# Changing a minibinder against phosphoheptose isomerase

The target was phosphoheptose isomerase from a Chloroflexota bacterium.

Target sequence: MKRPNIKKLVERHEFPNVIVLNFMYQFPADASVFVDVDGTICSQKGRPNFADVHEDYEGVEPYPERIRKVNEAYDNGTHITYWTARGCHSGIDHTELTRKQLKEWGAKYHDLQVGNKPHFDMYICDKSYNADLWFGDKVKVNDK

Starting binder sequence: PPIHIVVKKDGNTWFINVDIHSDDQAVKDRAADRVQSIMEKLDDKGLLYGSEINIVFRFSPAQ

Backbone model:
């Protein structure tokens, strides 16, 4: 969708003392968006590292409202790639498990990239967005 | 000042609250232009995509 024209929207209202504009701001139709899997659209069990844990990828629980939000971007024409570090250090190919899970969860996507993502604790980038902030379902800005 | 704007993100929603203390159409137009500029700056930084936007304009007479 194009940027809304705020002045036109305000002008269209009959006169009131209060005008409320409420809408969803979509990704551009030609945008390419990469979405992580574990800890992002599903739960994460164990801390992913080489030494301490084999993650229980089969036992994770989906976050349906997060998946629905990504699906809305997909439906609006955004190119969605799910991108995961599953197996990047173990060498175990988790592609088929991940594909099956995404299908079972109703996730829509154009591409799935498994294991070609490095593990990192933090990624600082001008094109990144923290999942909890973007989805908005775990942000406790006013709690503490 | 006749225009007061507060911008806050809470959860998945950007809240833009605009208080306009004027009956002058030129002041009302300026307030809309400032909201537009704020939206464009946030959009250029990629901060609006996939968010809900809630903008409230409150108009009151000049004192």
């Amino acid at each position: 969708m194009k940027r809304p024209n705020i002045k036109k929207l305000v002008e269209r209202h009959e006169f009131p003392n209060v005008i409320v504009l409420n809408f969803m701001y979509q990704f551009p139709a030609d945008a390419s968006v990469f979405v992580d899997v574990d800890g992002t659209i599903c739960s994460q069990k164990g801390r992913p590292n080489f030494a301490d844990v084999h993650e229980d990828y089969e036992g994770v629980e989906p976050y349906p409202e997060r998946i629905r939000k990504v699906n809305e971007a997909y439906d609006n024409g955004t190119h969605i790639t799910y991108w995961t570090a599953r197996g990047c250090h173990s060498g175990i190919d988790h592609t088929e498990l991940t594909r099956k899970q995404l299908k079972e969860w109703g996730a829509k996507y154009h591409d799935l990239q498994v294991g070609n993502k490095p593990h990192f604790d933090m990624y600082i980038c001008d094109k990144s967005y923290n999942a909890d902030l973007w989805f908005g379902d775990k942000v406790k800005v006013n709690d503490k | 000042p006749p225009i007061h704007i507060v911008v806050k993100k809470d959860g998945n929603t950007w809240f833009i609250n605009v208080d306009i203390h004027s009956d002058d159409q030129a002041v009302k137009d300026r307030a809309a232009d400032r909201v537009q500029s704020i939206m464009e700056k946030l959009d250029d930084k990629g901060l609006l995509y996939g968010s809900e936007i809630n903008i409230v304009f409150r108009f009151s007479p000049a004192q």

Nothing was measured in the laboratory: all structures and effects on binding were computed predictions.

## Design 1: A32V

A32V, in the binder's helix, left predicted binding about the same. Alanine had rested against target Lys7, and the larger valine also reached Ile6 and Val10. Binder Asp29, however, lost its salt bridge to Lys7, which may have offset the added nonpolar contact. The starting design remained the best so far.

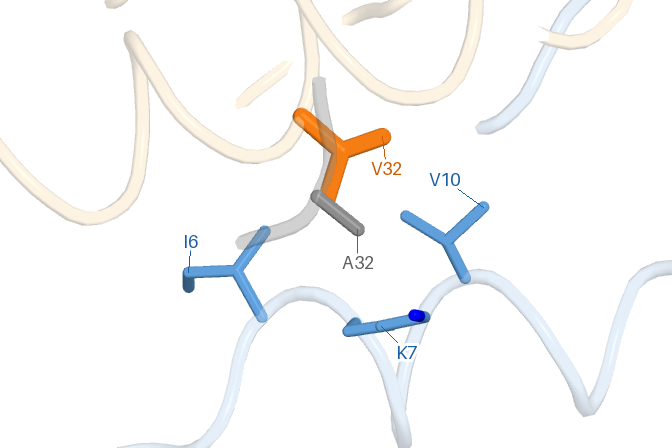
A32V beside target Ile6, Lys7 and Val10, with the old side chain in gray, the new one in orange and target residues in blue. Dashes in these pictures mark polar contacts in a single prediction; some don't hold up in repeat predictions, and the text doesn't count them.

## Design 2: N54V

N54V, in the binder's third strand, brought neither a predicted gain nor a loss. Asparagine had only grazed target Val20, Leu21 and Asn22, and valine was just as marginal beside the last two. Valine generally suits a strand, but it found little to bury here and was not kept.

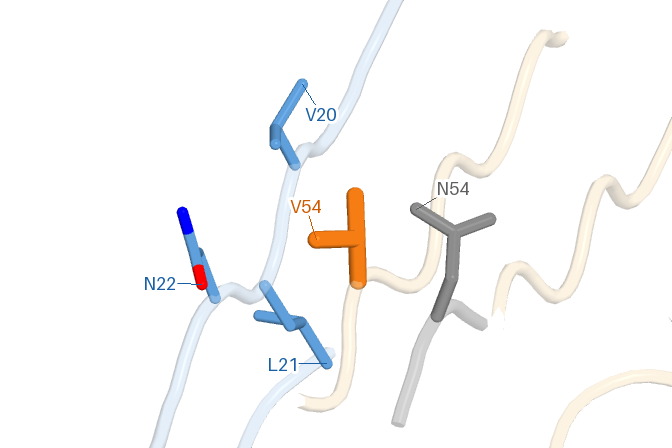
N54V with target Val20, Leu21 and Asn22.

## Design 3: N54W

With N54W, the modelled interaction again held level. The large indole ring lay against target Val20 and Asn22, while binder Glu52 stopped resting against Asn22. Since neither a small nor a large hydrophobic residue helped, position 54 seemed to matter little, and asparagine stayed.

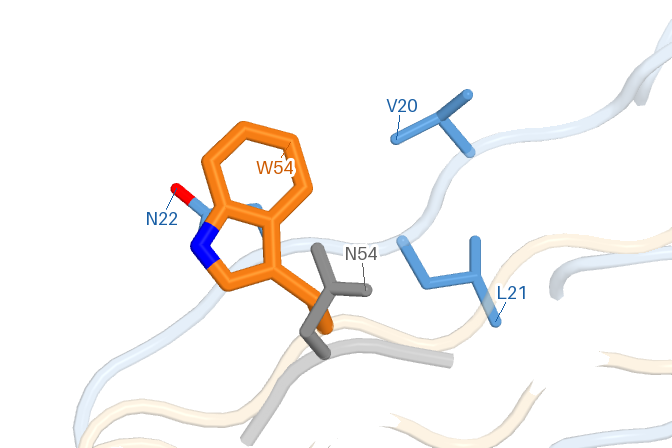
N54W near target Val20, Leu21 and Asn22.

## Design 4: L48N

L48N, in the loop before the binder's third strand, was disfavored by the calculation and dropped. Leucine had leaned on target Tyr25, whereas the asparagine variant could not be placed reliably on the target. A short polar amide was probably a poor substitute for a nonpolar side chain beside that ring.

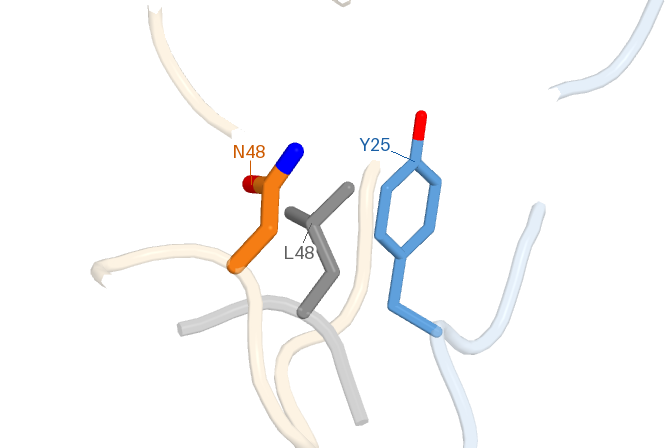
L48N and target Tyr25.

## Design 5: R58Y

The binder carrying R58Y, late in the third strand, was predicted to bind about as well as the starting design. Arginine and tyrosine both lay against target Val18, suggesting that a ring could cover it as well as arginine's hydrocarbon stem. The change was not kept.

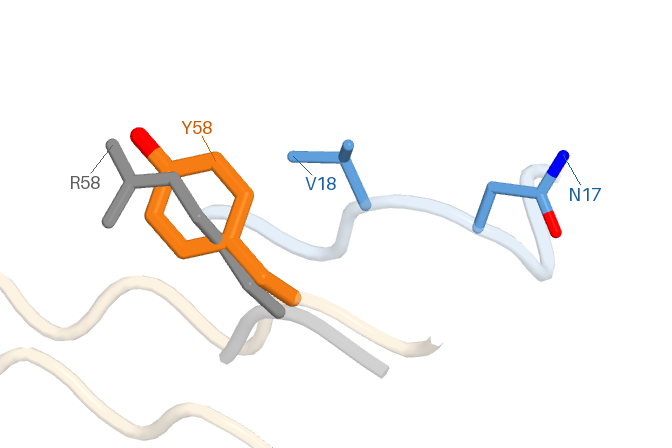
R58Y alongside target Asn17 and Val18.

## Design 6: D33T

D33T, in the helix, made no appreciable difference to predicted binding and was set aside. Aspartate had only brushed target Lys7, and threonine had no lasting partner. Salt bridges from binder Asp29 to target Lys7 and from binder Asp44 to target Arg3 also disappeared, so those charge pairs probably contributed little.

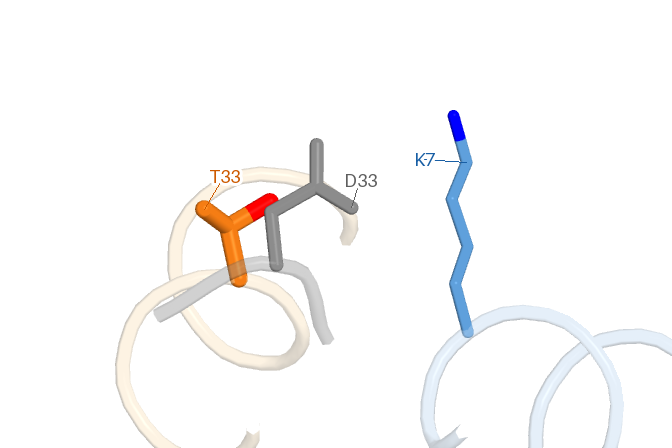
D33T and target Lys7.

## Design 7: K8Y and D29Q

Combining K8Y in the first strand with D29Q in the helix left the modelled interaction about as strong as before. Tyr8 reached target Lys140. Gln29 traded the salt bridge with target Lys7 for a hydrogen bond to its backbone, and removed a negative charge near target Glu11. Binder Asp33 took over the salt bridge, but binder Gln36 lost its hydrogen bonds to the target backbone. These effects may have cancelled, and neither change was kept.

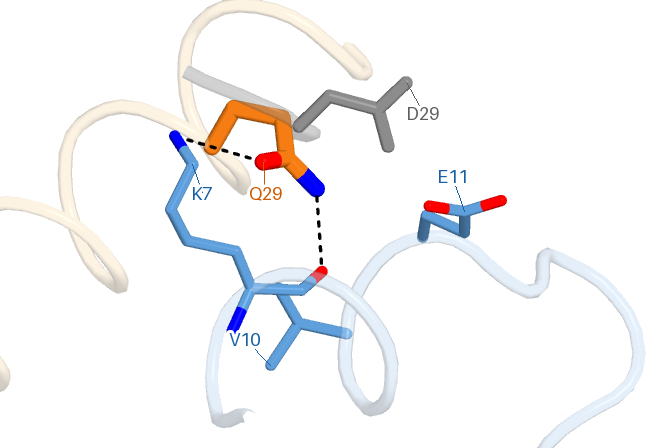
D29Q among target Lys7, Val10 and Glu11.

## Design 8: E40Q and L48M

E40Q in the helix and L48M in the following loop together gave a predicted loss. Glu40 had contacted target Arg3, and Leu48 target Tyr25, but no dependable bound arrangement emerged for the new pair. Removing a negative charge beside arginine could have hurt, as could a more flexible side chain beside tyrosine. This design could not separate the two, and both were discarded.

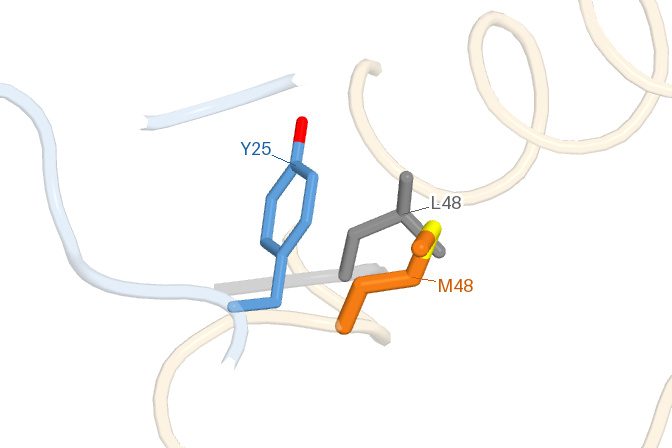
L48M next to target Tyr25.

## Design 9: R58K

The calculation was indifferent to R58K. Lysine preserved both the positive charge and the contact with target Val18. As tyrosine had also served there, this strand position appeared to accept varied side chains with some hydrocarbon surface. The starting design was still the best so far.

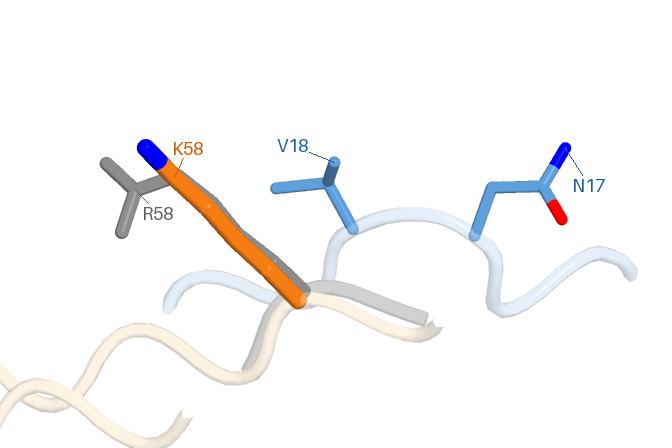
R58K with target Asn17 and Val18.

## Design 10: N12D

N12D, in the loop after the first strand, produced a predicted gain and became the best design so far. Asparagine had hydrogen-bonded to target Lys69 and touched Phe135, while aspartate simply sat against Lys69. The contacts alone did not explain the gain, but charge offered a likely reason: a side chain of nearly the same shape now put a carboxylate beside a positive lysine. Asp12 was carried forward.

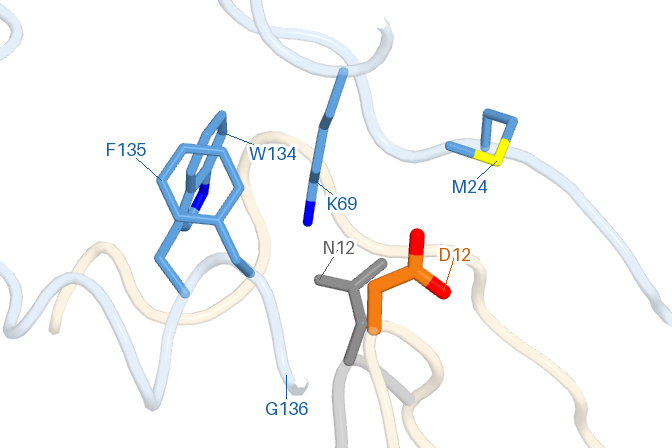
N12D with target Met24, Lys69, Trp134, Phe135 and Gly136.

## Design 11: E52Y

Adding E52Y to the third strand left predicted binding near that of the N12D design. Glutamate had contacted target Met24 and hydrogen-bonded to Asn22. Tyrosine kept the Met24 contact and bonded to target Glu72 instead, while binder Asn54 picked up Asn22. This looked like an even exchange of polar partners, and glutamate stayed.

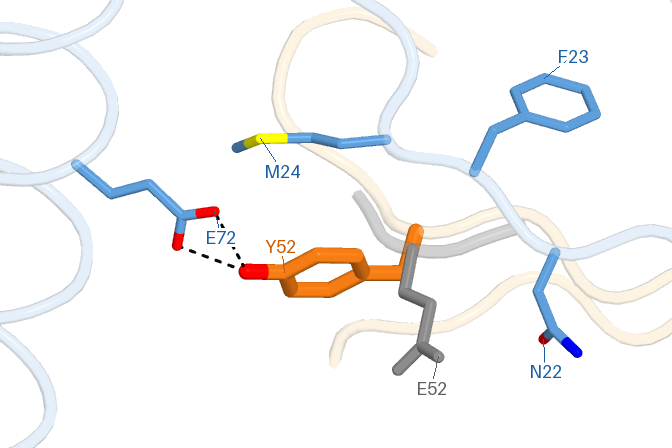
E52Y beside target Asn22, Phe23, Met24 and Glu72.

## Design 12: L48V and I55F

With L48V in the loop and I55F in the third strand, the binder was predicted to bind far more weakly. Leu48 had covered target Tyr25, and the backbone of Ile55 had paired with target Leu21. After the changes, the binder's placement became uncertain. The shorter valine may have fallen short of Tyr25, or the bulky phenylalanine may have crowded the paired strands. Neither effect was isolated, and both changes were dropped.

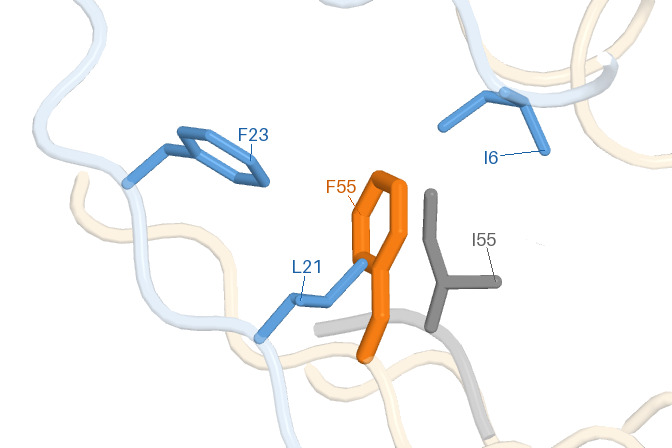
I55F among target Ile6, Leu21 and Phe23.

## Design 13: Q36D and S51Q

Q36D in the helix and S51Q in the third strand made the modelled interaction much stronger, giving a new best design so far. Gln51 kept serine's backbone pairing with target Tyr25, and its longer side chain reached target Trp134, lying against it and hydrogen-bonding to its backbone. Asp36 gave up glutamine's hydrogen bonds to the backbone of target Pro4 and Ile6, and only skimmed Arg3 and Ile6.

The reach to Trp134 was the more visible explanation, although a negative charge near target Arg3 might also have helped. Neither change was tested alone, and both were carried forward.

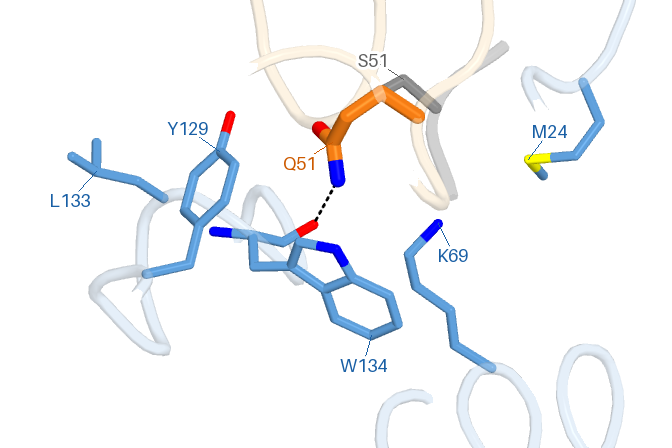
S51Q with target Met24, Lys69, Tyr129, Leu133 and Trp134.

## Design 14: L47M

L47M was roughly neutral in the calculation against this new best, and was not kept. Like leucine, methionine hydrogen-bonded through its backbone to target Tyr129, but it no longer nestled against that residue. Close side-chain contact at this loop position therefore seemed dispensable.

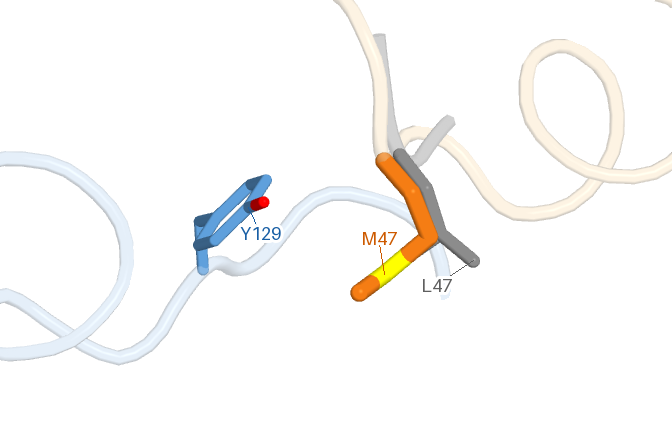
L47M and target Tyr129.

## Design 15: Q51I and F57I

A predicted loss followed Q51I and F57I, both in the third strand, and neither was retained. Backbone pairing survived at both positions. Ile51 touched target Tyr129 and Trp134 but had no amide to bond to the Trp134 backbone. Ile57 lost the contacts that phenylalanine's ring had made with target Ile6, Val10 and Ile19. A salt bridge from binder Asp12 to target Lys69, present in the best design so far, also vanished. Any of these losses could have contributed.

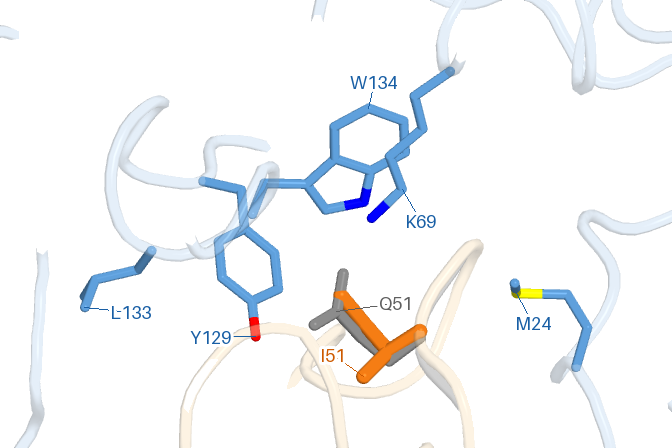
Q51I near target Met24, Lys69, Tyr129, Leu133 and Trp134.

## Design 16: A32P and L48M

Predicted binding hardly moved with A32P in the helix and L48M in the loop, so neither was adopted. Proline, although often disruptive in helices, kept alanine's contacts with target Ile6 and Lys7 and added Val10, while binder Lys28 lost its close fit with target Val10 and His13. Met48 covered target Tyr25 as leucine had. That tolerance cast suspicion on E40Q in design 8, though the surrounding sequence differed.

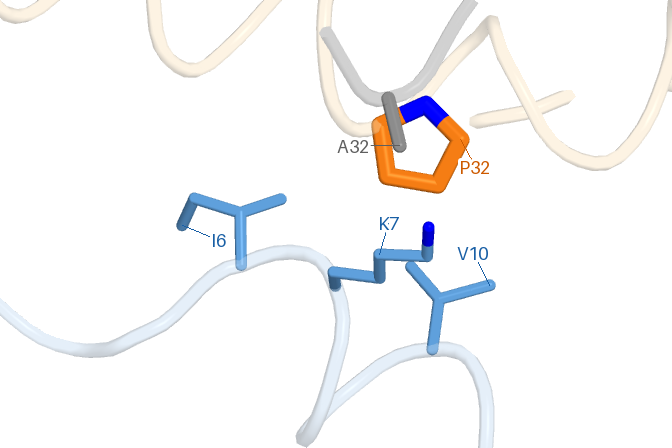
A32P beside target Ile6, Lys7 and Val10.

## Design 17: D12G and L47A

The modelled interaction got weaker with the loop changes D12G and L47A, and both were rejected. Glycine could not make aspartate's salt bridge to target Lys69, and the backbone of binder Gly50 lost its hydrogen bond to that lysine, although binder Gln51 gained one. Ala47 scarcely reached target Tyr129 and lacked leucine's backbone hydrogen bond to it. The result fitted a useful role for the Asp12 charge, but either change could have been responsible.

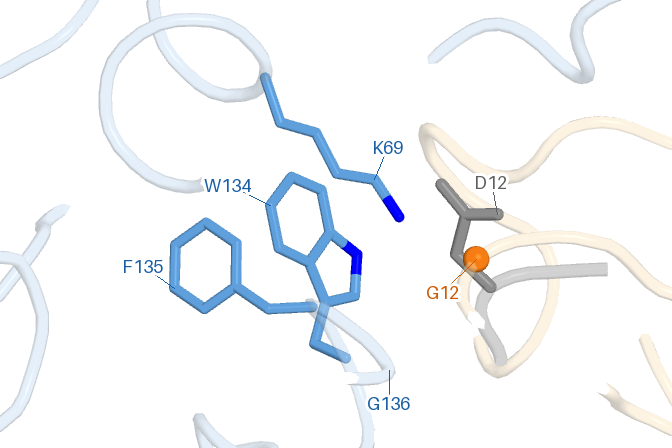
D12G with target Lys69, Trp134, Phe135 and Gly136.

## Design 18: L47S and V56F

The calculation disfavored L47S in the loop paired with V56F in the third strand, and neither was kept. Ser47 retained the backbone hydrogen bond to target Tyr129 but lost leucine's side-chain contact. Phe56 preserved valine's contact with target Val20 and added Val18. The contacts did not explain the outcome, since Met47 had lost the same Tyr129 contact without a predicted cost.

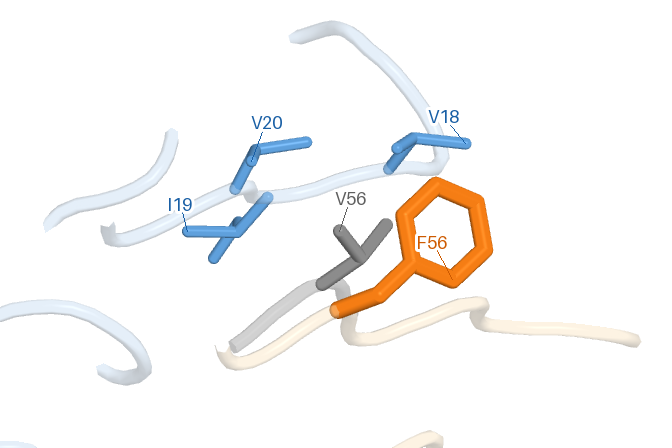
V56F alongside target Val18, Ile19 and Val20.

## The final design: N12D, Q36D and S51Q

Design 13 was the best overall and was predicted to bind far more tightly than the starting binder, with a confidently modelled interface.

Final sequence: PPIHIVVKKDGDTWFINVDIHSDDQAVKDRAADRVDSIMEKLDDKGLLYGQEINIVFRFSPAQ

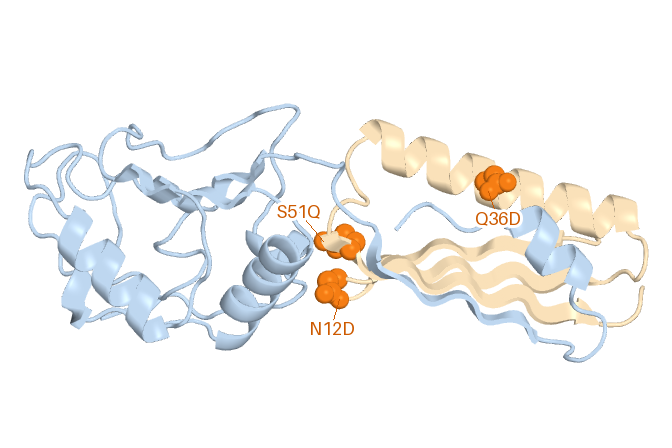
The whole final complex, with the target in pale blue, the binder in pale orange and the side chains changed by N12D, Q36D and S51Q as orange spheres.

## What this target wanted from a binder

The predictions favored a binder whose third strand paired with the target backbone: binder Gly50 and Gln51 with target Tyr25, Ile53 with Phe23, Ile55 with Leu21, Phe57 with Ile19, and Phe59 with Asn17. Nonpolar side chains flanked this pairing. An aromatic ring at binder position 57 covered target Ile6, Val10 and Ile19, while binder Leu48, Tyr49 and Ile53 gathered around target Tyr25. Position 48 appeared to need a long nonpolar side chain, and leucine or methionine served at 47, beside target Tyr129.

The predicted gains came from polar residues: aspartate at binder position 12 facing target Lys69, and glutamine at 51, reaching target Trp134, jointly with aspartate at 36. Binder positions 32, 33, 52, 54 and 58 tolerated the changes tried, but extra contact there brought no predicted benefit.

The calculation argued most directly against a short polar residue at binder position 48. Evidence from paired changes also cautioned against removing the negative charge at 12 or 40, shrinking 47 or 48, putting isoleucine at 51 or 57, and introducing phenylalanine at 55 or 56.